The target is a thioesterase domain-containing protein from Gammaproteobacteria. The binding site is made mostly of loops, with a short helical stretch, and the binder is an 85-residue helical minibinder.

Target sequence: MDDSEIRTLISLVPYARTIGIKMSEETGCYLLPVKMSNVGNPTLPALHGGAVAGFMELSAMLYVLQQSESEKIPKVIDFAVDYVRAGKYLATHSRCKLVYLGRRMINVSVSAWQEDEAAPIAMARAQFLIKG

Starting binder: NKLKKKFEKELKKELEKLIKKLEKIAKKEDKKIAKQIQKIIDFFNNWIKNIDEAFAGFDPEEVYDDLKKSSKQLVENELEDIFNQ

Co-folded model of the target and the binder:
Amino acid sequence: MDDSEIRTLISLVPYARTIGIKMSEETGCYLLPVKMSNVGNPTLPALHGGAVAGFMELSAMLYVLQQSESEKIPKVIDFAVDYVRAGKYLATHSRCKLVYLGRRMINVSVSAWQEDEAAPIAMARAQFLIKG
Amino acid sequence: NKLKKKFEKELKKELEKLIKKLEKIAKKEDKKIAKQIQKIIDFFNNWIKNIDEAFAGFDPEEVYDDLKKSSKQLVENELEDIFNQ
Repeated sequence: MDDSEIRTLISLVPYARTIGIKMSEETGCYLLPVKMSNVGNPTLPALHGGAVAGFMELSAMLYVLQQSESEKIPKVIDFAVDYVRAGKYLATHSRCKLVYLGRRMINVSVSAWQEDEAAPIAMARAQFLIKG
Repeated sequence: NKLKKKFEKELKKELEKLIKKLEKIAKKEDKKIAKQIQKIIDFFNNWIKNIDEAFAGFDPEEVYDDLKKSSKQLVENELEDIFNQ
């Protein structure tokens, strides 16, 4: 799908609207802006782990949509996150890479960082079912 | 301790500036928009109420500039969502 079609499709996903995920001009890169919904504790201005994990899963989903002819949101088969360090109260970036493209499955790696891509706050692997 | 309290005072001042700007914007808007802006004001007031925990165990000198910058960015992002609905 092209980016315009993907933006339309993702706008129908309530969670994507809640966290405010954005697509970068660079394919495979995404942004989690600083928003009230992404703060983990009302008295502690840091990202909560659910916001980080949700951002990375949606990043992988957007990446799959950008890589495929599919018109549907792909079904997640598996998603695993390794938290490396706590997310600060900062905008968060992600980069997705294709790990494996099969007939019926796609495997994507995700790295998330705030200040330095070489020092990520989390890393993830996602597998999606693709129609084939 | 003295340094932490200095940064707490400075952060409180910055959040109060943001609240004042938001209050001015809210006065110019209809009740629906003003109510949405009030949620941002309430968020910052909750931080001010709990300012002694604002740095979450991080060294204030290391994170103050980040918190200040991100608070301004938060206002921009939230207002963008409110006005582009």

The site takes in the target's V34, K35, M36 and V39, the segment from P42 to P45, and K88, Y89 and L90, with E115 nearby. The binder meets it mainly with helices 2 and 3. Nothing here is measured in a lab: the structures are predictions, and each outcome reflects how a model judges the interface. Every variant is made from the running best, initially the starting binder, and compared with it. All substitutions are in the binder.

## Variant 1: E53R, L74Q, E78D

Together, E53R, L74Q and E78D give a much poorer predicted binder, which the model cannot place reliably. Originally, E53 in helix 2 hydrogen bonds to target T43. In helix 3, L74 sits against target V34, K35, M36 and Y89, while E78 rests on M36 and hydrogen bonds to its backbone. The charge reversal, the added polarity and the shorter reach could each contribute.

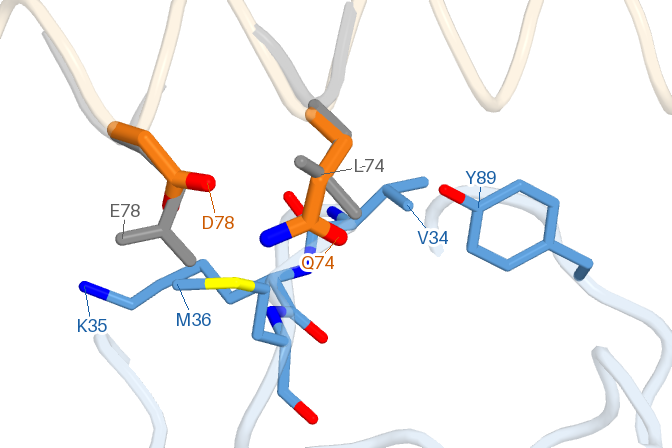
L74Q and E78D overlaid on the earlier pose near V34, K35, M36 and Y89, with old side chains gray, new ones orange and target residues blue. In every panel, a dashed line is a polar contact in that particular model; the text goes by what most predictions agree on, which may be fewer bonds.

## Variant 2: L74Q

L74Q by itself is a large predicted loss, again without a dependable binding mode, so it could account for the previous result alone. Leucine lies among the target's valine, methionine and tyrosine side chains, where glutamine's polar amide probably finds too few hydrogen-bond partners to make up for leaving water.

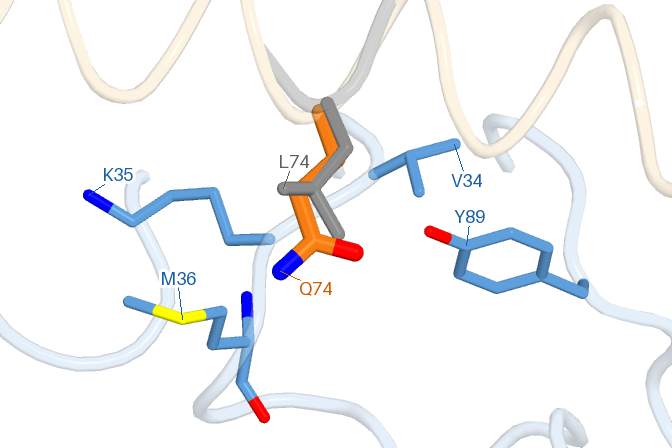
L74Q overlaid on the earlier pose, with target V34, K35, M36 and Y89.

## Variant 3: F43W, S70L, E78D

F43W, S70L and E78D are predicted to destabilize the complex severely, leaving its arrangement uncertain. F43 in helix 2 covers target M36 and V39, and S70 in helix 3 fits against V34 and Y89, hydrogen bonding to the Y89 backbone. Both gain bulk, leucine lacks serine's hydroxyl, and aspartate may fall short of M36. Their effects cannot be separated.

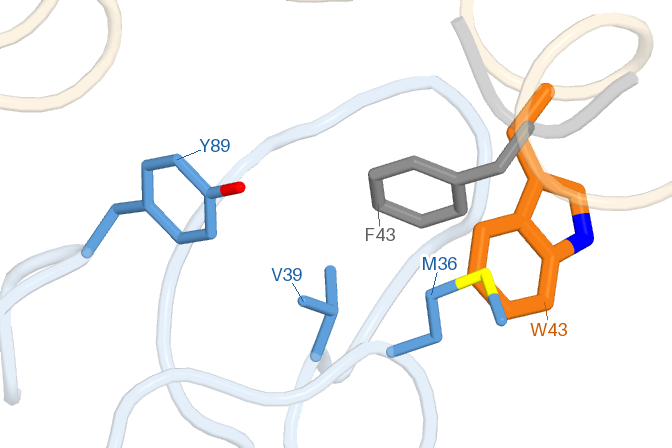
F43W overlaid on the earlier pose, with target M36, V39 and Y89.

## Variant 4: L74M

L74M leaves predicted binding about the same. Methionine keeps leucine's contacts with target V34, K35, M36 and Y89, and binder E78 additionally leans on K35. A flexible hydrophobic chain of similar size apparently fills the space equally well. The running best keeps leucine.

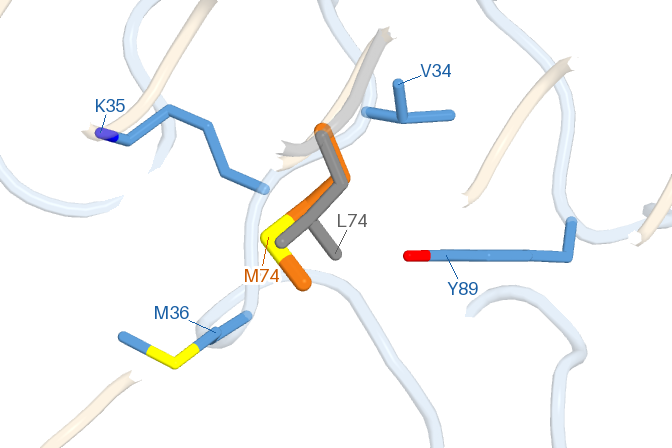
L74M beside target V34, K35, M36 and Y89.

## Variant 5: L74I, E78K

The pair L74I and E78K is expected to hurt badly, and no trustworthy pose emerges. Isoleucine branches next to the backbone, which may spoil leucine's fit against target V34, K35, M36 and Y89. Lysine cannot accept a hydrogen bond from the M36 backbone as glutamate can, and it brings positive charge near K35. Either could be responsible.

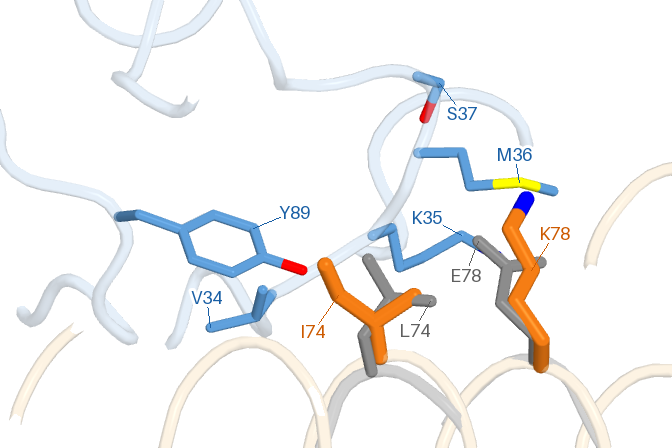
L74I and E78K overlaid on the earlier pose, with target V34, K35, M36, S37 and Y89.

## Variant 6: N46E, W47I, L67F

With N46E, W47I and L67F, the design is a better predicted binder. In helix 2, N46 only grazes target P42 and T43, whereas the longer glutamate rests on P42 and hydrogen bonds to T43. I47 keeps tryptophan's contacts with P45 and Y89 using less bulk. In helix 3, position 67 moves from target P45 and Y89 to K88 and L90.

Binder F43 now also reaches Y89, and binder S71 hydrogen bonds to it. The gain may come from this repacking, the new bond to T43, or both. All three substitutions enter the running best.

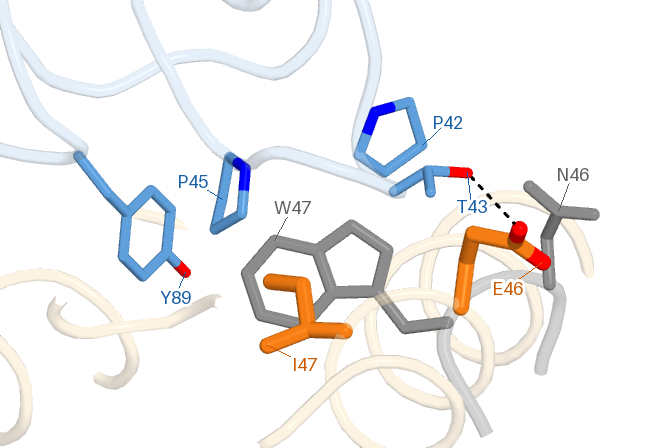
W47I and N46E beside target P42, T43, P45 and Y89.

## Variant 7: E78M

E78M is a predicted loss, and the binder's placement becomes uncertain. Methionine is about as long as glutamate and could in principle lie against target M36, but it has no carboxylate to bond to that residue's backbone. This suggests that the polar contact matters.

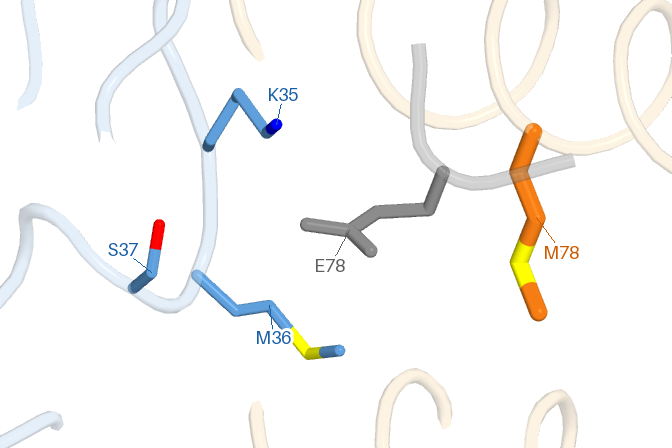
E78M overlaid on the earlier pose, with target K35, M36 and S37.

## Variant 8: I47Y, L74I

Combining I47Y with L74I makes a far poorer predicted binder, with no reliable pose. Tyrosine might crowd target P45 and Y89, which I47 touches, although the larger tryptophan fits there in the starting binder. L74I appears in a second large loss, making its shape suspect, but again it has company.

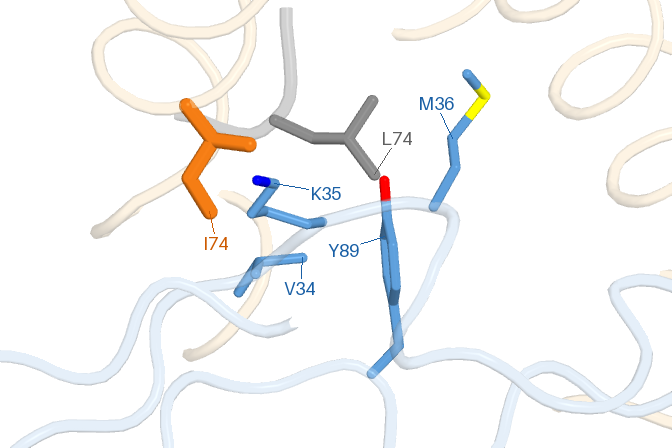
L74I overlaid on the earlier pose, with target V34, K35, M36 and Y89.

## Variant 9: L74Y

L74Y is predicted to destabilize the complex strongly, and the model finds no convincing fit. The space between target V34, K35, M36 and Y89 accepts leucine or methionine, but a rigid ring with a polar tip is probably too long for it.

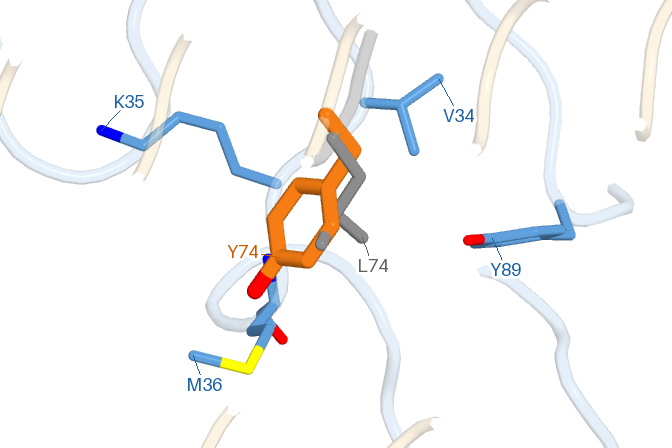
L74Y overlaid on the earlier pose, with target V34, K35, M36 and Y89.

## Variant 10: A54Q, S70L

A54Q with S70L brings a large predicted loss and an unresolved binding mode. A54 in helix 2 only brushes target P45 and K88, while S70 nestles against V34 and Y89. Leucine would remove the hydrogen bond to the Y89 backbone and could push the helix away. Both variants carrying S70L fare badly, though neither isolates it.

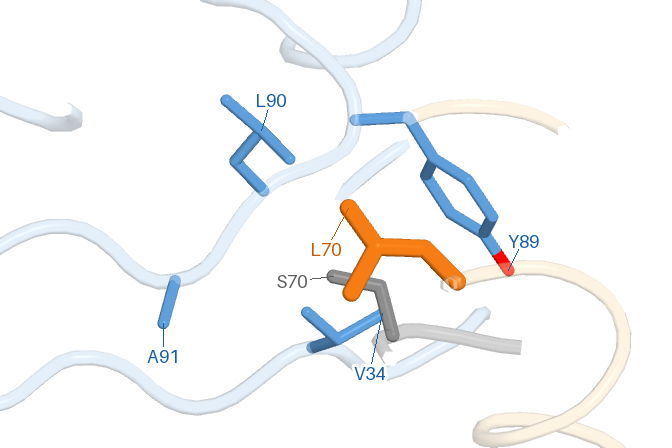
S70L beside target V34, Y89, L90 and A91.

## Variant 11: E78W

E78W is expected to hurt greatly, with the binder no longer docked in any dependable way. Like methionine, tryptophan cannot replace the carboxylate's bond to the target's M36 backbone. Its added bulk may explain why the loss is larger.

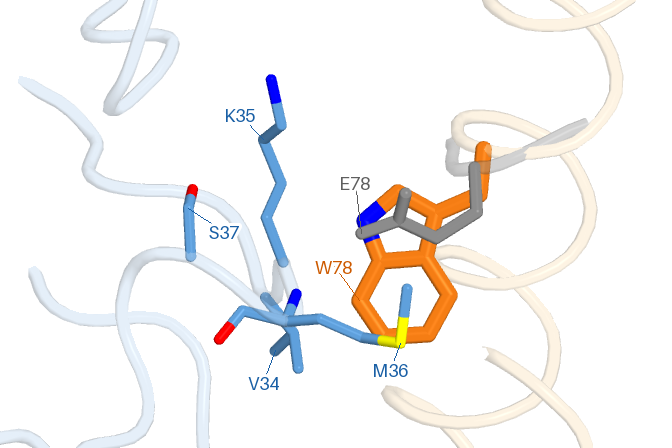
E78W overlaid on the earlier pose, with target V34, K35, M36 and S37.

## Variant 12: L74W

The L74W variant is a much poorer predicted binder and lacks a credible pose. Tryptophan is hydrophobic, but its double ring likely overfills leucine's place among target V34, K35, M36 and Y89, in line with the tyrosine result.

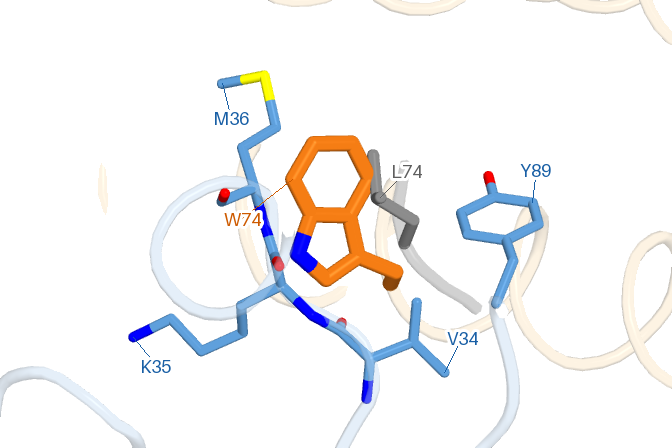
L74W overlaid on the earlier pose, with target V34, K35, M36 and Y89.

## Variant 13: F58M

F58M is a large predicted gain. F58, in the loop between helices 2 and 3, lies against target K88, while methionine makes no lasting contact with the target. Binder D66 now forms a salt bridge with K88, and binder F67 trades L90 for P45. Binder E62 also comes near target E115, a pairing of like charges.

Removing the ring plausibly frees K88 to pair with D66, so the benefit seems indirect. F58M joins the running best.

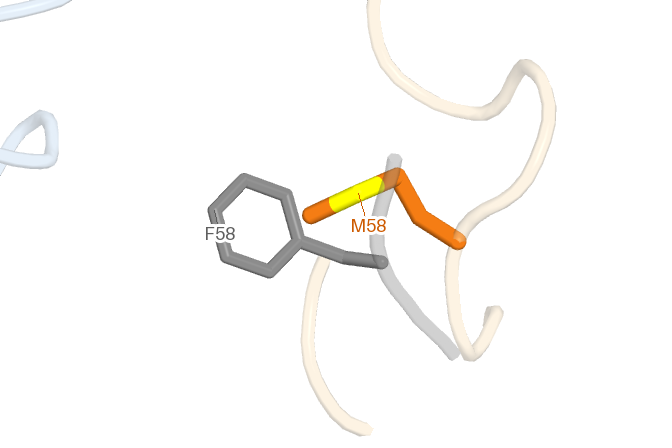
F58M, with the old binder overlaid on the new pose and no target residue close enough to draw.

## Variant 14: N1D, S71A

N1D and S71A together are predicted to destabilize the complex sharply. Position 1 stays clear of the target with either side chain. S71 in helix 3 hydrogen bonds to target Y89, which alanine merely skims. Binder I47 also loses Y89, and the salt bridge from D66 to K88 disappears. The missing hydroxyl is the likelier cause, though N1D is not ruled out.

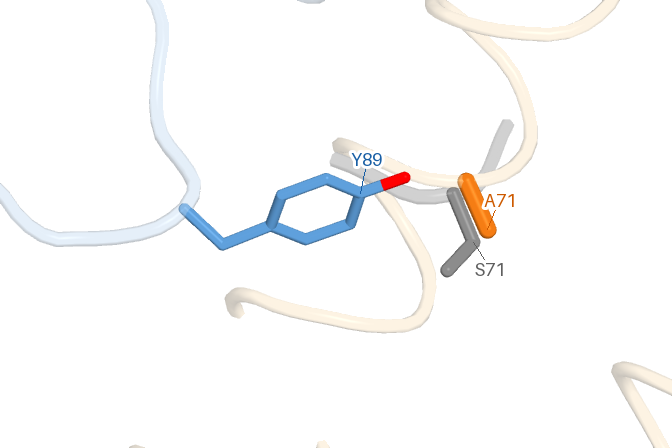
S71A beside target Y89.

## Variant 15: N50G

N50G is neutral for predicted binding. N50 in helix 2 rests on target T43, and glycine gives up most of that contact. Binder I47 shifts from P45 and Y89 to P42, E78 picks up K35, and E62 moves away from E115. The asparagine appears dispensable, but the running best is unchanged.

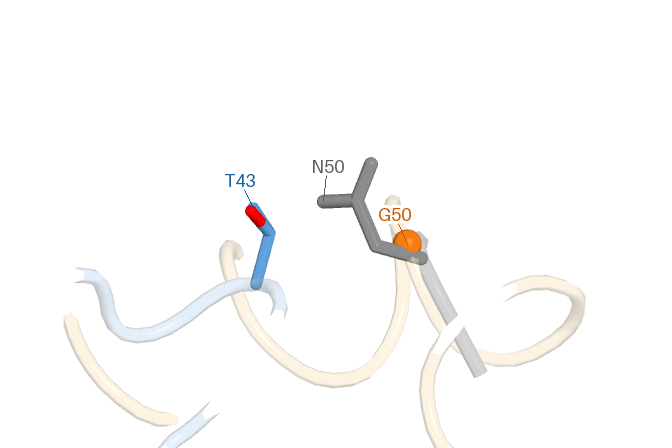
N50G beside target T43.

## Variant 16: F44L, N50G

Pairing F44L with N50G gives a predicted gain. F44 in helix 2 has only a glancing contact with target Y89, and leucine has no persistent one. G50 again hardly reaches T43, and binder I47 loses P45. Since N50G alone is neutral, F44L seems to make the difference, by itself or with the glycine. The contacts do not explain why. Both substitutions are carried forward.

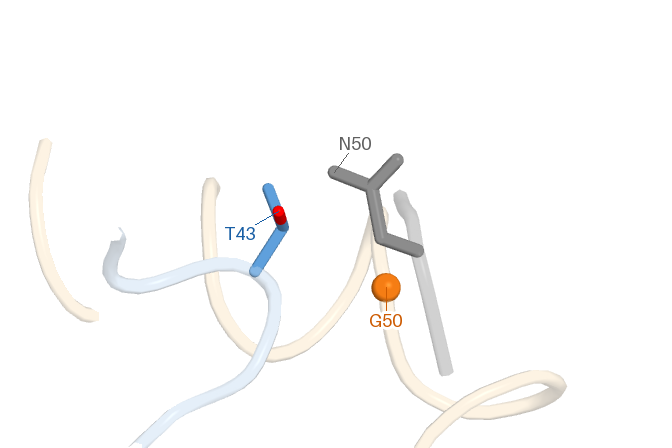
N50G beside target T43.

## Variant 17: L74V

L74V is expected to hurt. Valine still touches target V34 and Y89 but loses K35 and M36, while binder I47 regains P45. The shorter side chain seems unable to span the patch that leucine covers, so the running best keeps L74.

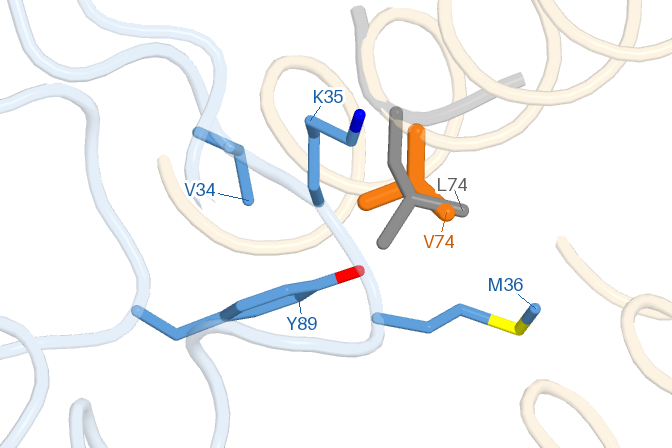
L74V beside target V34, K35, M36 and Y89.

## The overall best and what the target favors

Variant 16 is the overall best, carrying F44L, N46E, W47I, N50G, F58M and L67F. It is a far better predicted binder than the start, and its interface is modelled with confidence.

Final binder: NKLKKKFEKELKKELEKLIKKLEKIAKKEDKKIAKQIQKIIDFLNEIIKGIDEAFAGMDPEEVYDDFKKSSKQLVENELEDIFNQ

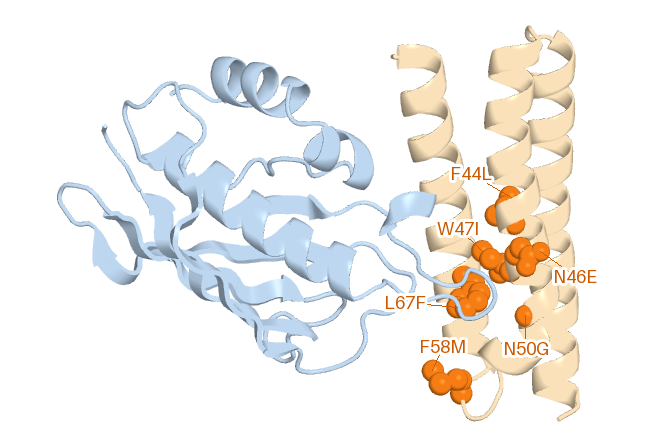
The final complex, with the target pale blue, the binder pale orange and side chains that differ from the start as orange spheres.

The predictions favor a medium-sized hydrophobic side chain at binder position 74, leucine or methionine, spanning target V34, K35, M36 and Y89. Polar glutamine, short valine and aromatic rings all fare worse, and isoleucine is suspect. They also favor glutamate at 78, bonded to the M36 backbone, over methionine or tryptophan. Small hydroxyl side chains at 70 and 71, both bonding to Y89, look worth keeping, although that evidence comes from combined substitutions.

Around these, the modelled interface uses hydrophobic I40 and F43 against target M36, I47 and F67 against Y89, and E46 against P42 and T43. Binder N77 bonds to the V34 backbone, while D81 and D66 pair with target K35 and K88. The predictions favor methionine over phenylalanine at 58, probably because it leaves K88 available, and leucine at 44 together with glycine at 50. Above all, they disfavor adding bulk or removing hydrogen-bonding groups where helix 3 meets the target's V34 to M36 and Y89.